Q: The target is the transposase IS200-like domain-containing protein from Mycobacterium branderi.

Target sequence: MWSLGLHLVWSLKYRRAILGGRVAARCGELLVGIADEHGWQIVAKDVMPDHVDLLVRVGPADAPASVVRAFKGHTARVLRHEFP

Starting nanobody sequence: DVQLVESGGGLVQAGGSLRVSCAASGRTDDTILMGWFRQAPGKEREFVAAIVLIDGTTYYADSVKGRFTISRDSAKNTVYLQMNSLKPEDTAVYYCAASEANIKDPRLLPVLEYYWGQGTQVTVSS

A model of the two together, with the target as the first chain:
């Protein structure tokens, strides 16, 4: 069974600093849901005030750029909607 | 969107030095990685060097290690590539690149999505 371990980092924005904890908790939930949807395994996740640090195992057919886009793009869209 | 403007390219003799600069403007808060790629005539664009903006970690292609140094002036949102001991093989258009993501594996840096500058020509004569 082949898998690829990717250590991904991207920036996370907050509209208001007091929402950081709530945004971070929700982001963590979204990351798990995205991984479950694609059959990827989250090894570790850490949502920091200014960035996300994610270690994930993906399949050999999963292009790294597409994996980044899936996590970063979806979380950004949902968080923007839920924390306007 | 991030706008990238390169400067400092030119003609230099082999063994010489040159410093290229890249100024970033616009929506720079999302940028986590900046660096340089180069493209020689008839070749594919190749990775040269990168710096992670949040912690200062640097990555270099094997072909430039020990000769090139990437650095950053965070006050000016500017990244520099100091190129020493230049060789004719270093002749290329040098492109500044910025990414909103990092993959902590230098072999995978070329697969990220980048914003690109327009490039600056570096020519090394023998």

A: All the structures and outcomes that follow are computed predictions, plausible but untested by experiment.

Q: With each chain numbered sequentially, is mutating the binder's lysine 104 to arginine deleterious to binding?

A: Yes, it is predicted to be deleterious. In CDR3, Lys104 makes a backbone-to-backbone hydrogen bond with the target's His7, rests against His7 and Val9, and forms a salt bridge with Asp53. Arginine keeps all of these, so the contacts don't explain the drop. The starting design remains the baseline, the best so far.

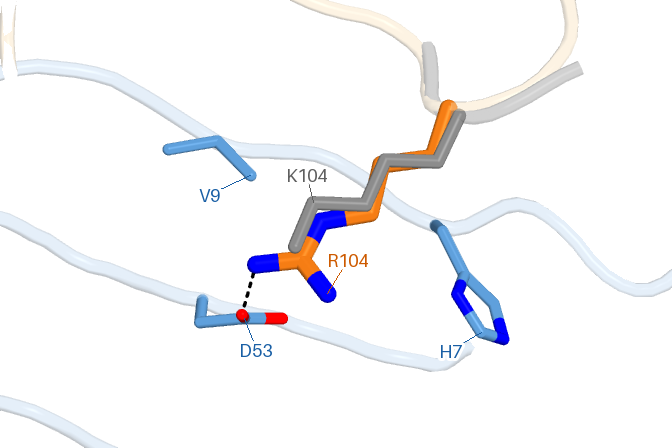
Lysine 104 to arginine beside the target's His7, Val9 and Asp53, with the old side chain gray, the new one orange and target residues blue. Dashes in these pictures mark polar contacts in a single prediction; the discussion ignores those that don't recur across predictions.

Q: What would you expect from changing the binder's glutamate 113 to aspartate?

A: Expect roughly unchanged binding. Glu113 in CDR3 forms a salt bridge with Arg69 on a target helix, and the shorter aspartate still reaches it. With nothing gained, the baseline keeps glutamate.

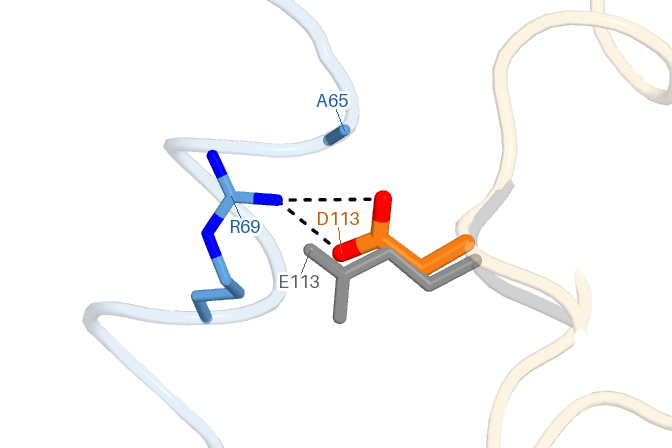
Glutamate 113 to aspartate, with the target's Ala65 and Arg69.

Q: If the binder's isoleucine 103 were changed to tyrosine, would binding suffer?

A: Yes, predicted binding suffers badly. Ile103 in CDR3 sits against the target's Leu8, on a strand, and Val68, on a helix. The mutant cannot be placed reliably on the target and is dropped. This hydrophobic spot may need a particular shape that a large ring with a hydroxyl lacks.

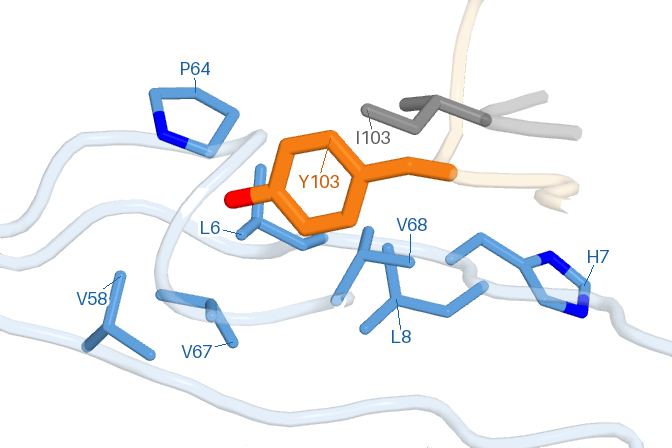
Isoleucine 103 to tyrosine, overlaid on the baseline pose among the target's Leu6, Leu8, Pro64 and Val68.

Q: Does changing the binder's arginine 27 to phenylalanine leave binding unchanged?

A: No, modelled binding goes down, so arginine stays. Neither residue at this CDR1 position keeps steady contact with the target. The mutant does lose the packing between the binder's Ile103 and the target's Val68, which suggests an indirect effect.

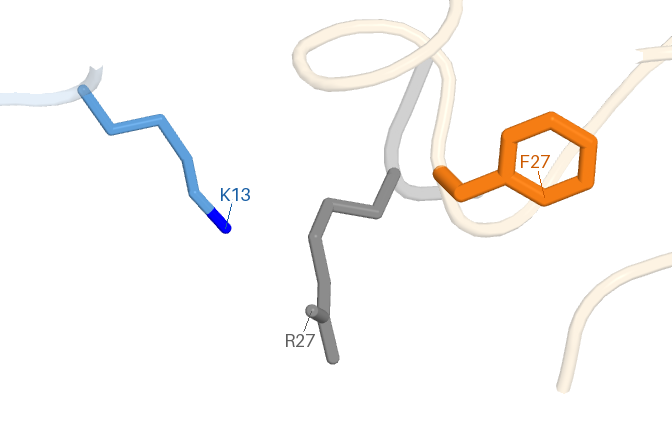
Arginine 27 to phenylalanine, with the target's Lys13.

Q: Does glutamate 113 to leucine in the binder favor binding or disfavor it?

A: It strongly disfavors it in the prediction, and is not kept. Leucine cannot form the salt bridge to the target's Arg69, and no dependable binding arrangement emerges. Since aspartate is tolerated, negative charge seems to matter more here than length.

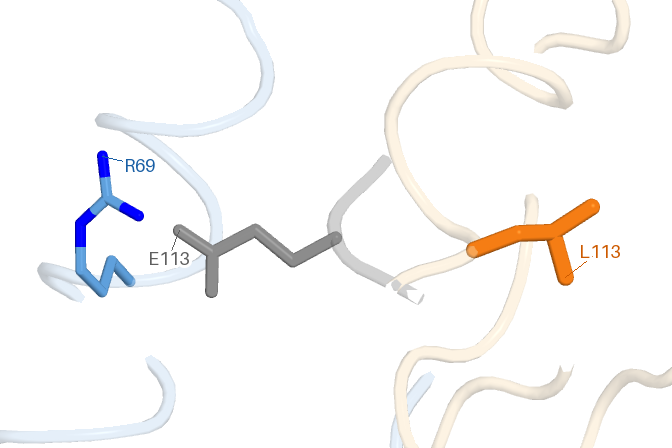
Glutamate 113 to leucine, overlaid on the baseline pose beside the target's Arg69.

Q: Does changing the binder's isoleucine 103 to valine improve recognition of the target?

A: No, predicted recognition worsens sharply, and isoleucine stays. Valine is just one carbon smaller, yet the mutant has no convincing position on the target. Hydrophobicity alone is apparently not enough against the target's Leu8 and Val68.

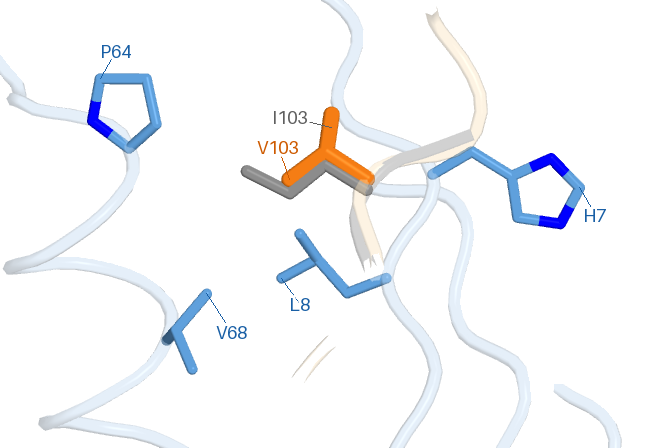
Isoleucine 103 to valine, with the target's His7, Leu8, Pro64 and Val68.

Q: Is valine 52 to leucine in the binder deleterious?

A: No, it is predicted to be advantageous. Val52 in CDR2 has no lasting contact with the target, whereas leucine just grazes the target's Val9. Its longer reach may extend the hydrophobic cover of that strand, though so light a touch is a thin explanation. Leu52 joins the baseline.

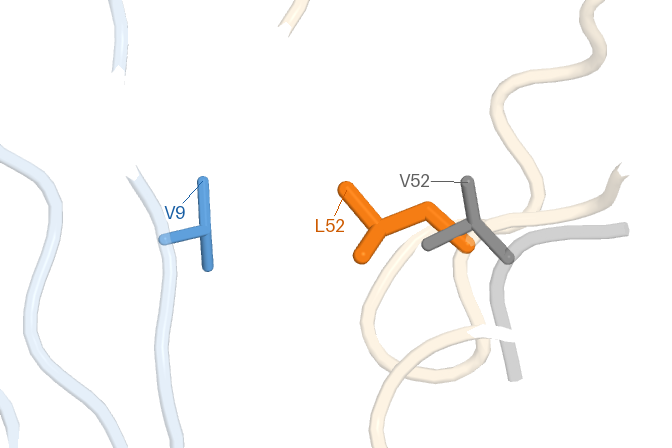
Valine 52 to leucine, with the target's Val9.

Q: What would you expect if the binder's isoleucine 103 were mutated to glycine?

A: Expect much weaker binding. Glycine removes the side chain that meets the target's Leu8 and Val68, and probably loosens the loop too. No reliable complex is predicted, so Ile103 stays, having outperformed both larger and smaller replacements.

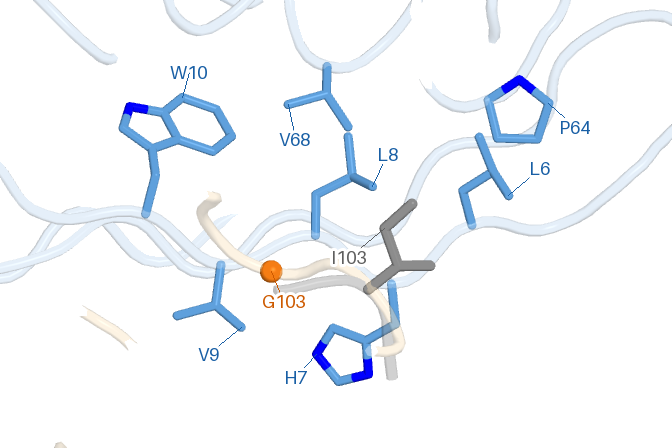
Isoleucine 103 to glycine, overlaid on the baseline pose near the target's Leu8, Pro64 and Val68.

Q: Would binding suffer on changing the binder's leucine 108 to isoleucine?

A: Yes, severely, according to the prediction. Leu108 in CDR3 only brushes the target's Leu6 and Pro64, yet its isomer leaves the binder's placement uncertain. Those light contacts hardly explain the loss; perhaps the loop depends on leucine's shape. The baseline is unchanged.

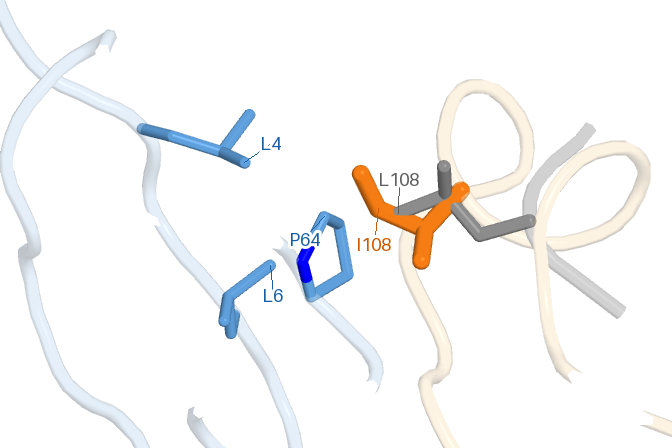
Leucine 108 to isoleucine, with the target's Leu4, Leu6 and Pro64.

Q: Does glutamate 100 to tyrosine in the binder leave binding as it is?

A: No, computed binding falls steeply, and the mutant is set aside. Glu100 in CDR3 forms a salt bridge with Lys72 on the target's helix. With tyrosine there is no trustworthy pose, plausibly because a bulky neutral ring cannot replace that charge pair.

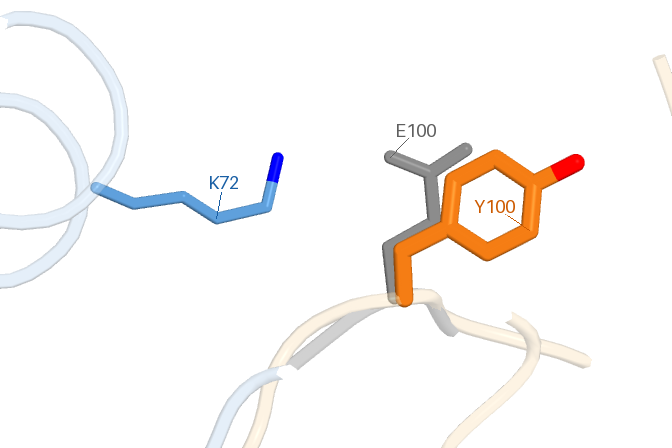
Glutamate 100 to tyrosine, overlaid on the baseline pose beside the target's Lys72.

Q: Is binding favored or disfavored by changing the binder's alanine 101 to leucine?

A: Heavily disfavored, the prediction says. Ala101 in CDR3 lightly touches the target's Val9, Trp10 and Val68, between strand and helix. The leucine mutant finds no clear fit, which suggests there is little spare room. Alanine stays.

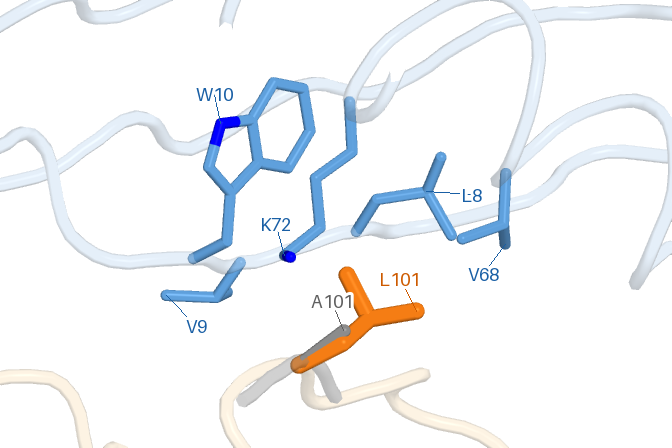
Alanine 101 to leucine, with the target's Leu8, Val9, Trp10, Val68 and Lys72.

Q: Does aspartate 30 to asparagine give the binder better recognition of the target?

A: No, modelled recognition is far worse. Asp30 in CDR1 has a backbone hydrogen bond to the target's Ser11, and both packs against and forms a salt bridge with its Lys13. Asparagine is similar in size but neutral, so the mutant's lack of a settled pose points to charge. It is not kept.

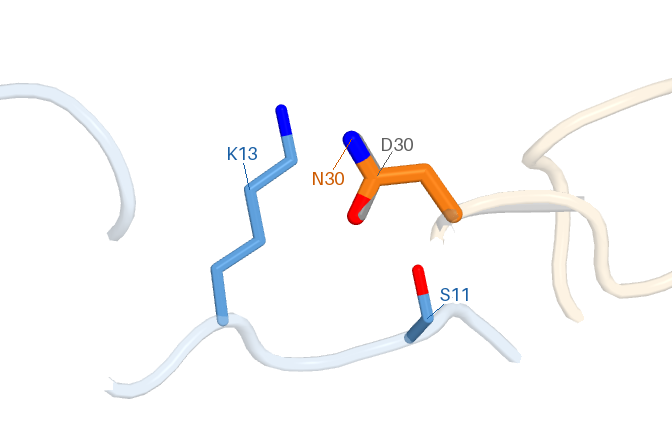
Aspartate 30 to asparagine, overlaid on the baseline pose with the target's Ser11 and Lys13.

Q: Is mutating the binder's leucine 108 to arginine deleterious?

A: Yes, it is predicted to be highly deleterious. Leucine's faint contacts with the target's Leu6 and Pro64 give way to an ill-defined complex. A long, charged side chain probably suits those nonpolar neighbors poorly, though the isoleucine result suggests shape also counts. Leu108 remains.

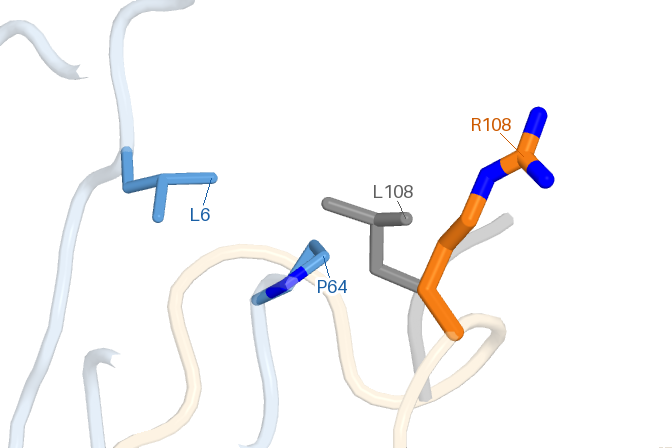
Leucine 108 to arginine, overlaid on the baseline pose with the target's Leu6 and Pro64.

Q: What should I expect from aspartate 30 to serine in the binder?

A: Expect far weaker binding. Serine can form hydrogen bonds but offers no charge to the target's Lys13, and as with asparagine, the binder cannot be positioned with confidence. The baseline keeps aspartate.

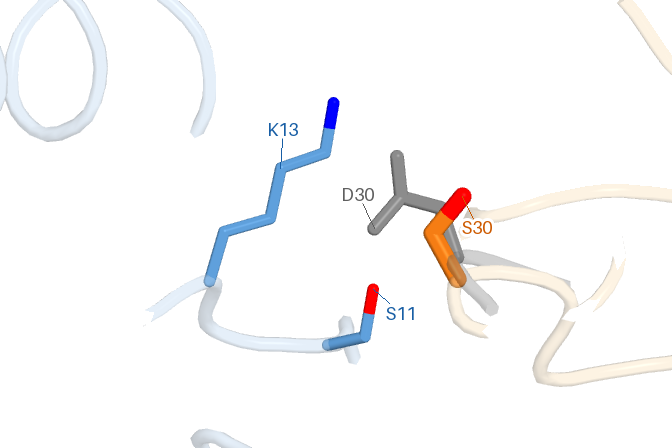
Aspartate 30 to serine, overlaid on the baseline pose with the target's Ser11 and Lys13.

Q: If the binder's valine 111 were changed to leucine, would binding suffer?

A: No, predicted binding actually improves. Val111 in CDR3 only skims the target's Pro64 and Ala65, while leucine packs properly against Pro64. The binder's Ala101 also settles against the target's Val68, so the longer side chain may seat the loop better along the helix. The baseline now carries Leu52 and Leu111.

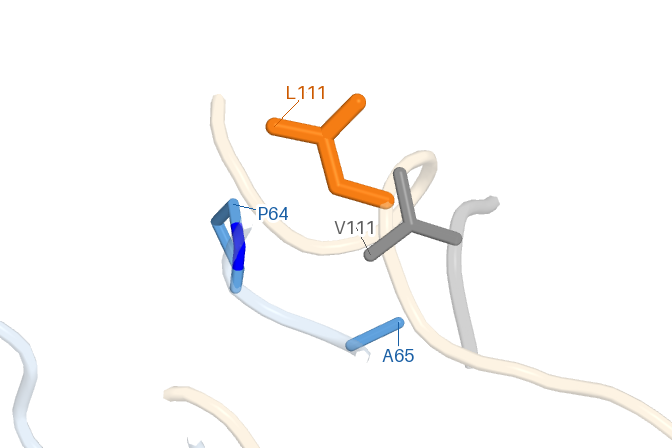
Valine 111 to leucine, with the target's Pro64 and Ala65.

Q: Does changing the binder's aspartate 30 to tyrosine leave binding unchanged?

A: No, computed binding drops a long way, and aspartate stays. Tyrosine still lies against the target's Lys13, but the salt bridge is gone. Packing apparently cannot stand in for charge, which fits the asparagine and serine results.

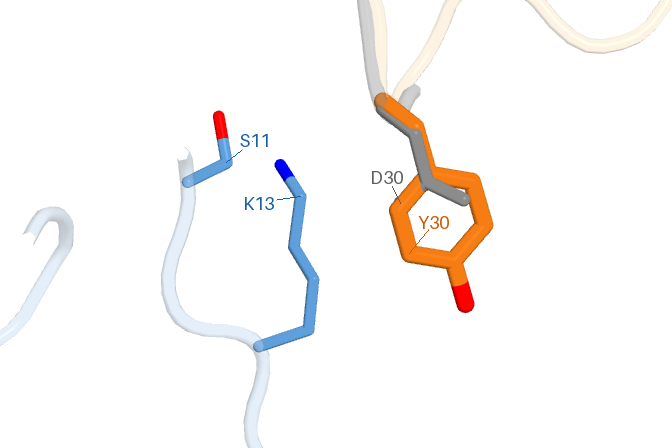
Aspartate 30 to tyrosine, with the target's Ser11 and Lys13.

Q: On the present baseline, does lysine 104 to arginine favor binding or disfavor it?

A: Here it is predicted to favor it, and Arg104 is carried forward. Arginine again keeps the backbone bond to the target's His7, the packing with His7 and Val9, and the salt bridge to Asp53. This time the binder's Glu100 also gains packing against the target's Lys72. The same mutation sets the starting design back, so its benefit seems to depend on Leu52, Leu111 or both.

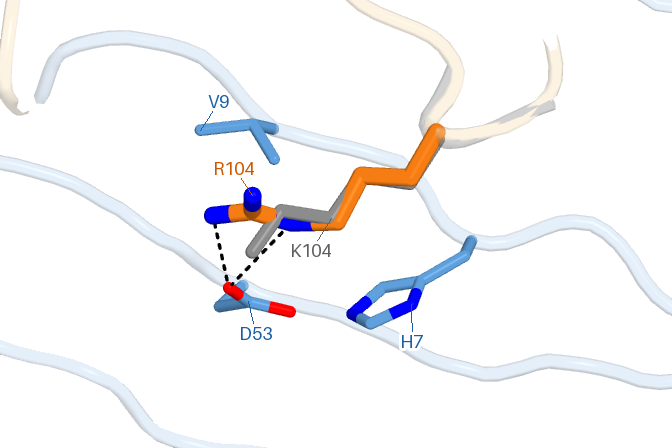
Lysine 104 to arginine, with the target's His7, Val9 and Asp53.

Q: Does aspartate 29 to tyrosine in the binder confer improved recognition?

A: No, predicted recognition worsens greatly. In the baseline, Asp29 in CDR1 joins Asp30 in pairing with the target's Lys13. Tyrosine removes that charge and adds bulk, either of which might explain why the mutant has no reliable pose. Asp29 stays.

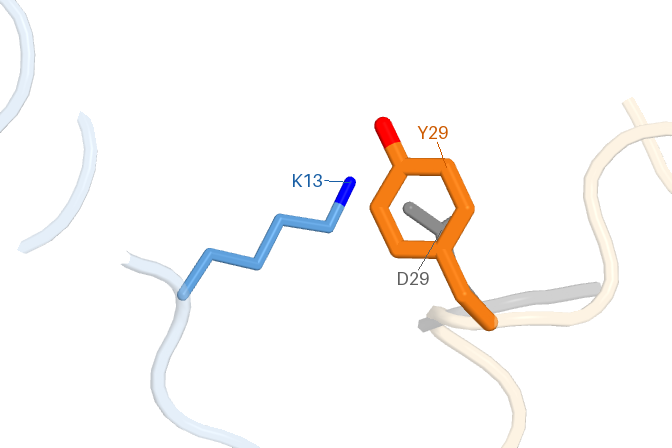
Aspartate 29 to tyrosine, overlaid on the baseline pose beside the target's Lys13.

Q: Is changing the binder's isoleucine 54 to tyrosine deleterious?

A: Yes, modelled binding is weaker, so isoleucine is kept. Ile54 in CDR2 leans on the target's His51. Tyrosine keeps that contact, adds a hydrogen bond to His51 and reaches the target's Val9. The contacts don't account for the decline, a reminder that more of them need not make a better design.

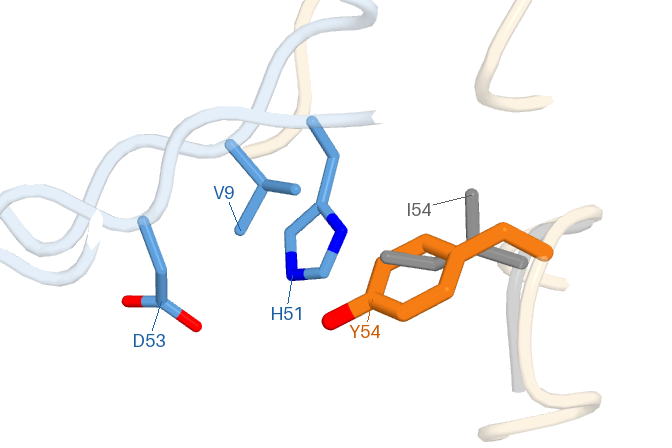
Isoleucine 54 to tyrosine, with the target's Val9, His51 and Asp53.

Q: Which design comes out best overall?

A: The one combining valine 52 to leucine, valine 111 to leucine and lysine 104 to arginine. It is predicted to bind far better than the start, with a confidently modelled interface.

Final sequence: DVQLVESGGGLVQAGGSLRVSCAASGRTDDTILMGWFRQAPGKEREFVAAILLIDGTTYYADSVKGRFTISRDSAKNTVYLQMNSLKPEDTAVYYCAASEANIRDPRLLPLLEYYWGQGTQVTVSS

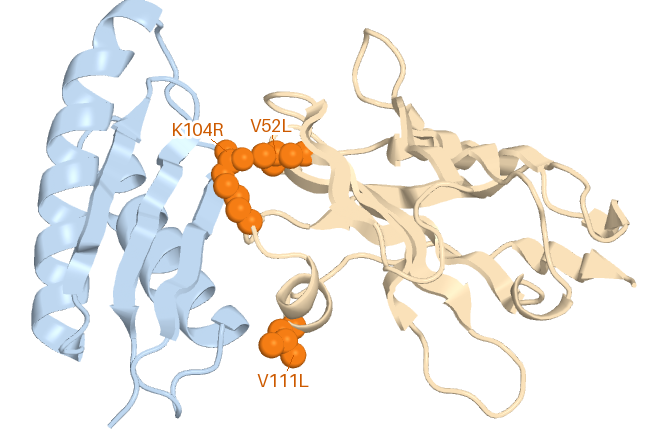
The whole final complex, with the target pale blue, the binder pale orange, and the binder's Leu52, Arg104 and Leu111 side chains as orange spheres.

Q: What does this target want from a binder?

A: The predictions favor acidic side chains facing its positive charges: the binder's Asp29 and Asp30 at the target's Lys13, Glu100 at its Lys72, and glutamate or aspartate at position 113 for its Arg69. The target's Asp53 pairs with a basic residue at binder position 104, where arginine beats lysine only in the design with both new leucines.

The binder's Asn102 and Arg104 hold a target strand through backbone hydrogen bonds to Val9 and His7. Around them, the predictions favor closely fitted aliphatic side chains: Ile32 on the target's Val9 and Trp10, Ile54 on its His51, Ala101 on its Val68 and Ile103 on its Leu8. Modest growth from valine to leucine helps at binder positions 52 and 111, near the target's Val9 and Pro64 respectively.

They argue against neutralizing those acids, resizing the binder's Ile103, enlarging Ala101 or replacing Leu108, so a light contact is no sign that a position is free to change. Every aromatic substitution tried also weakens predicted binding.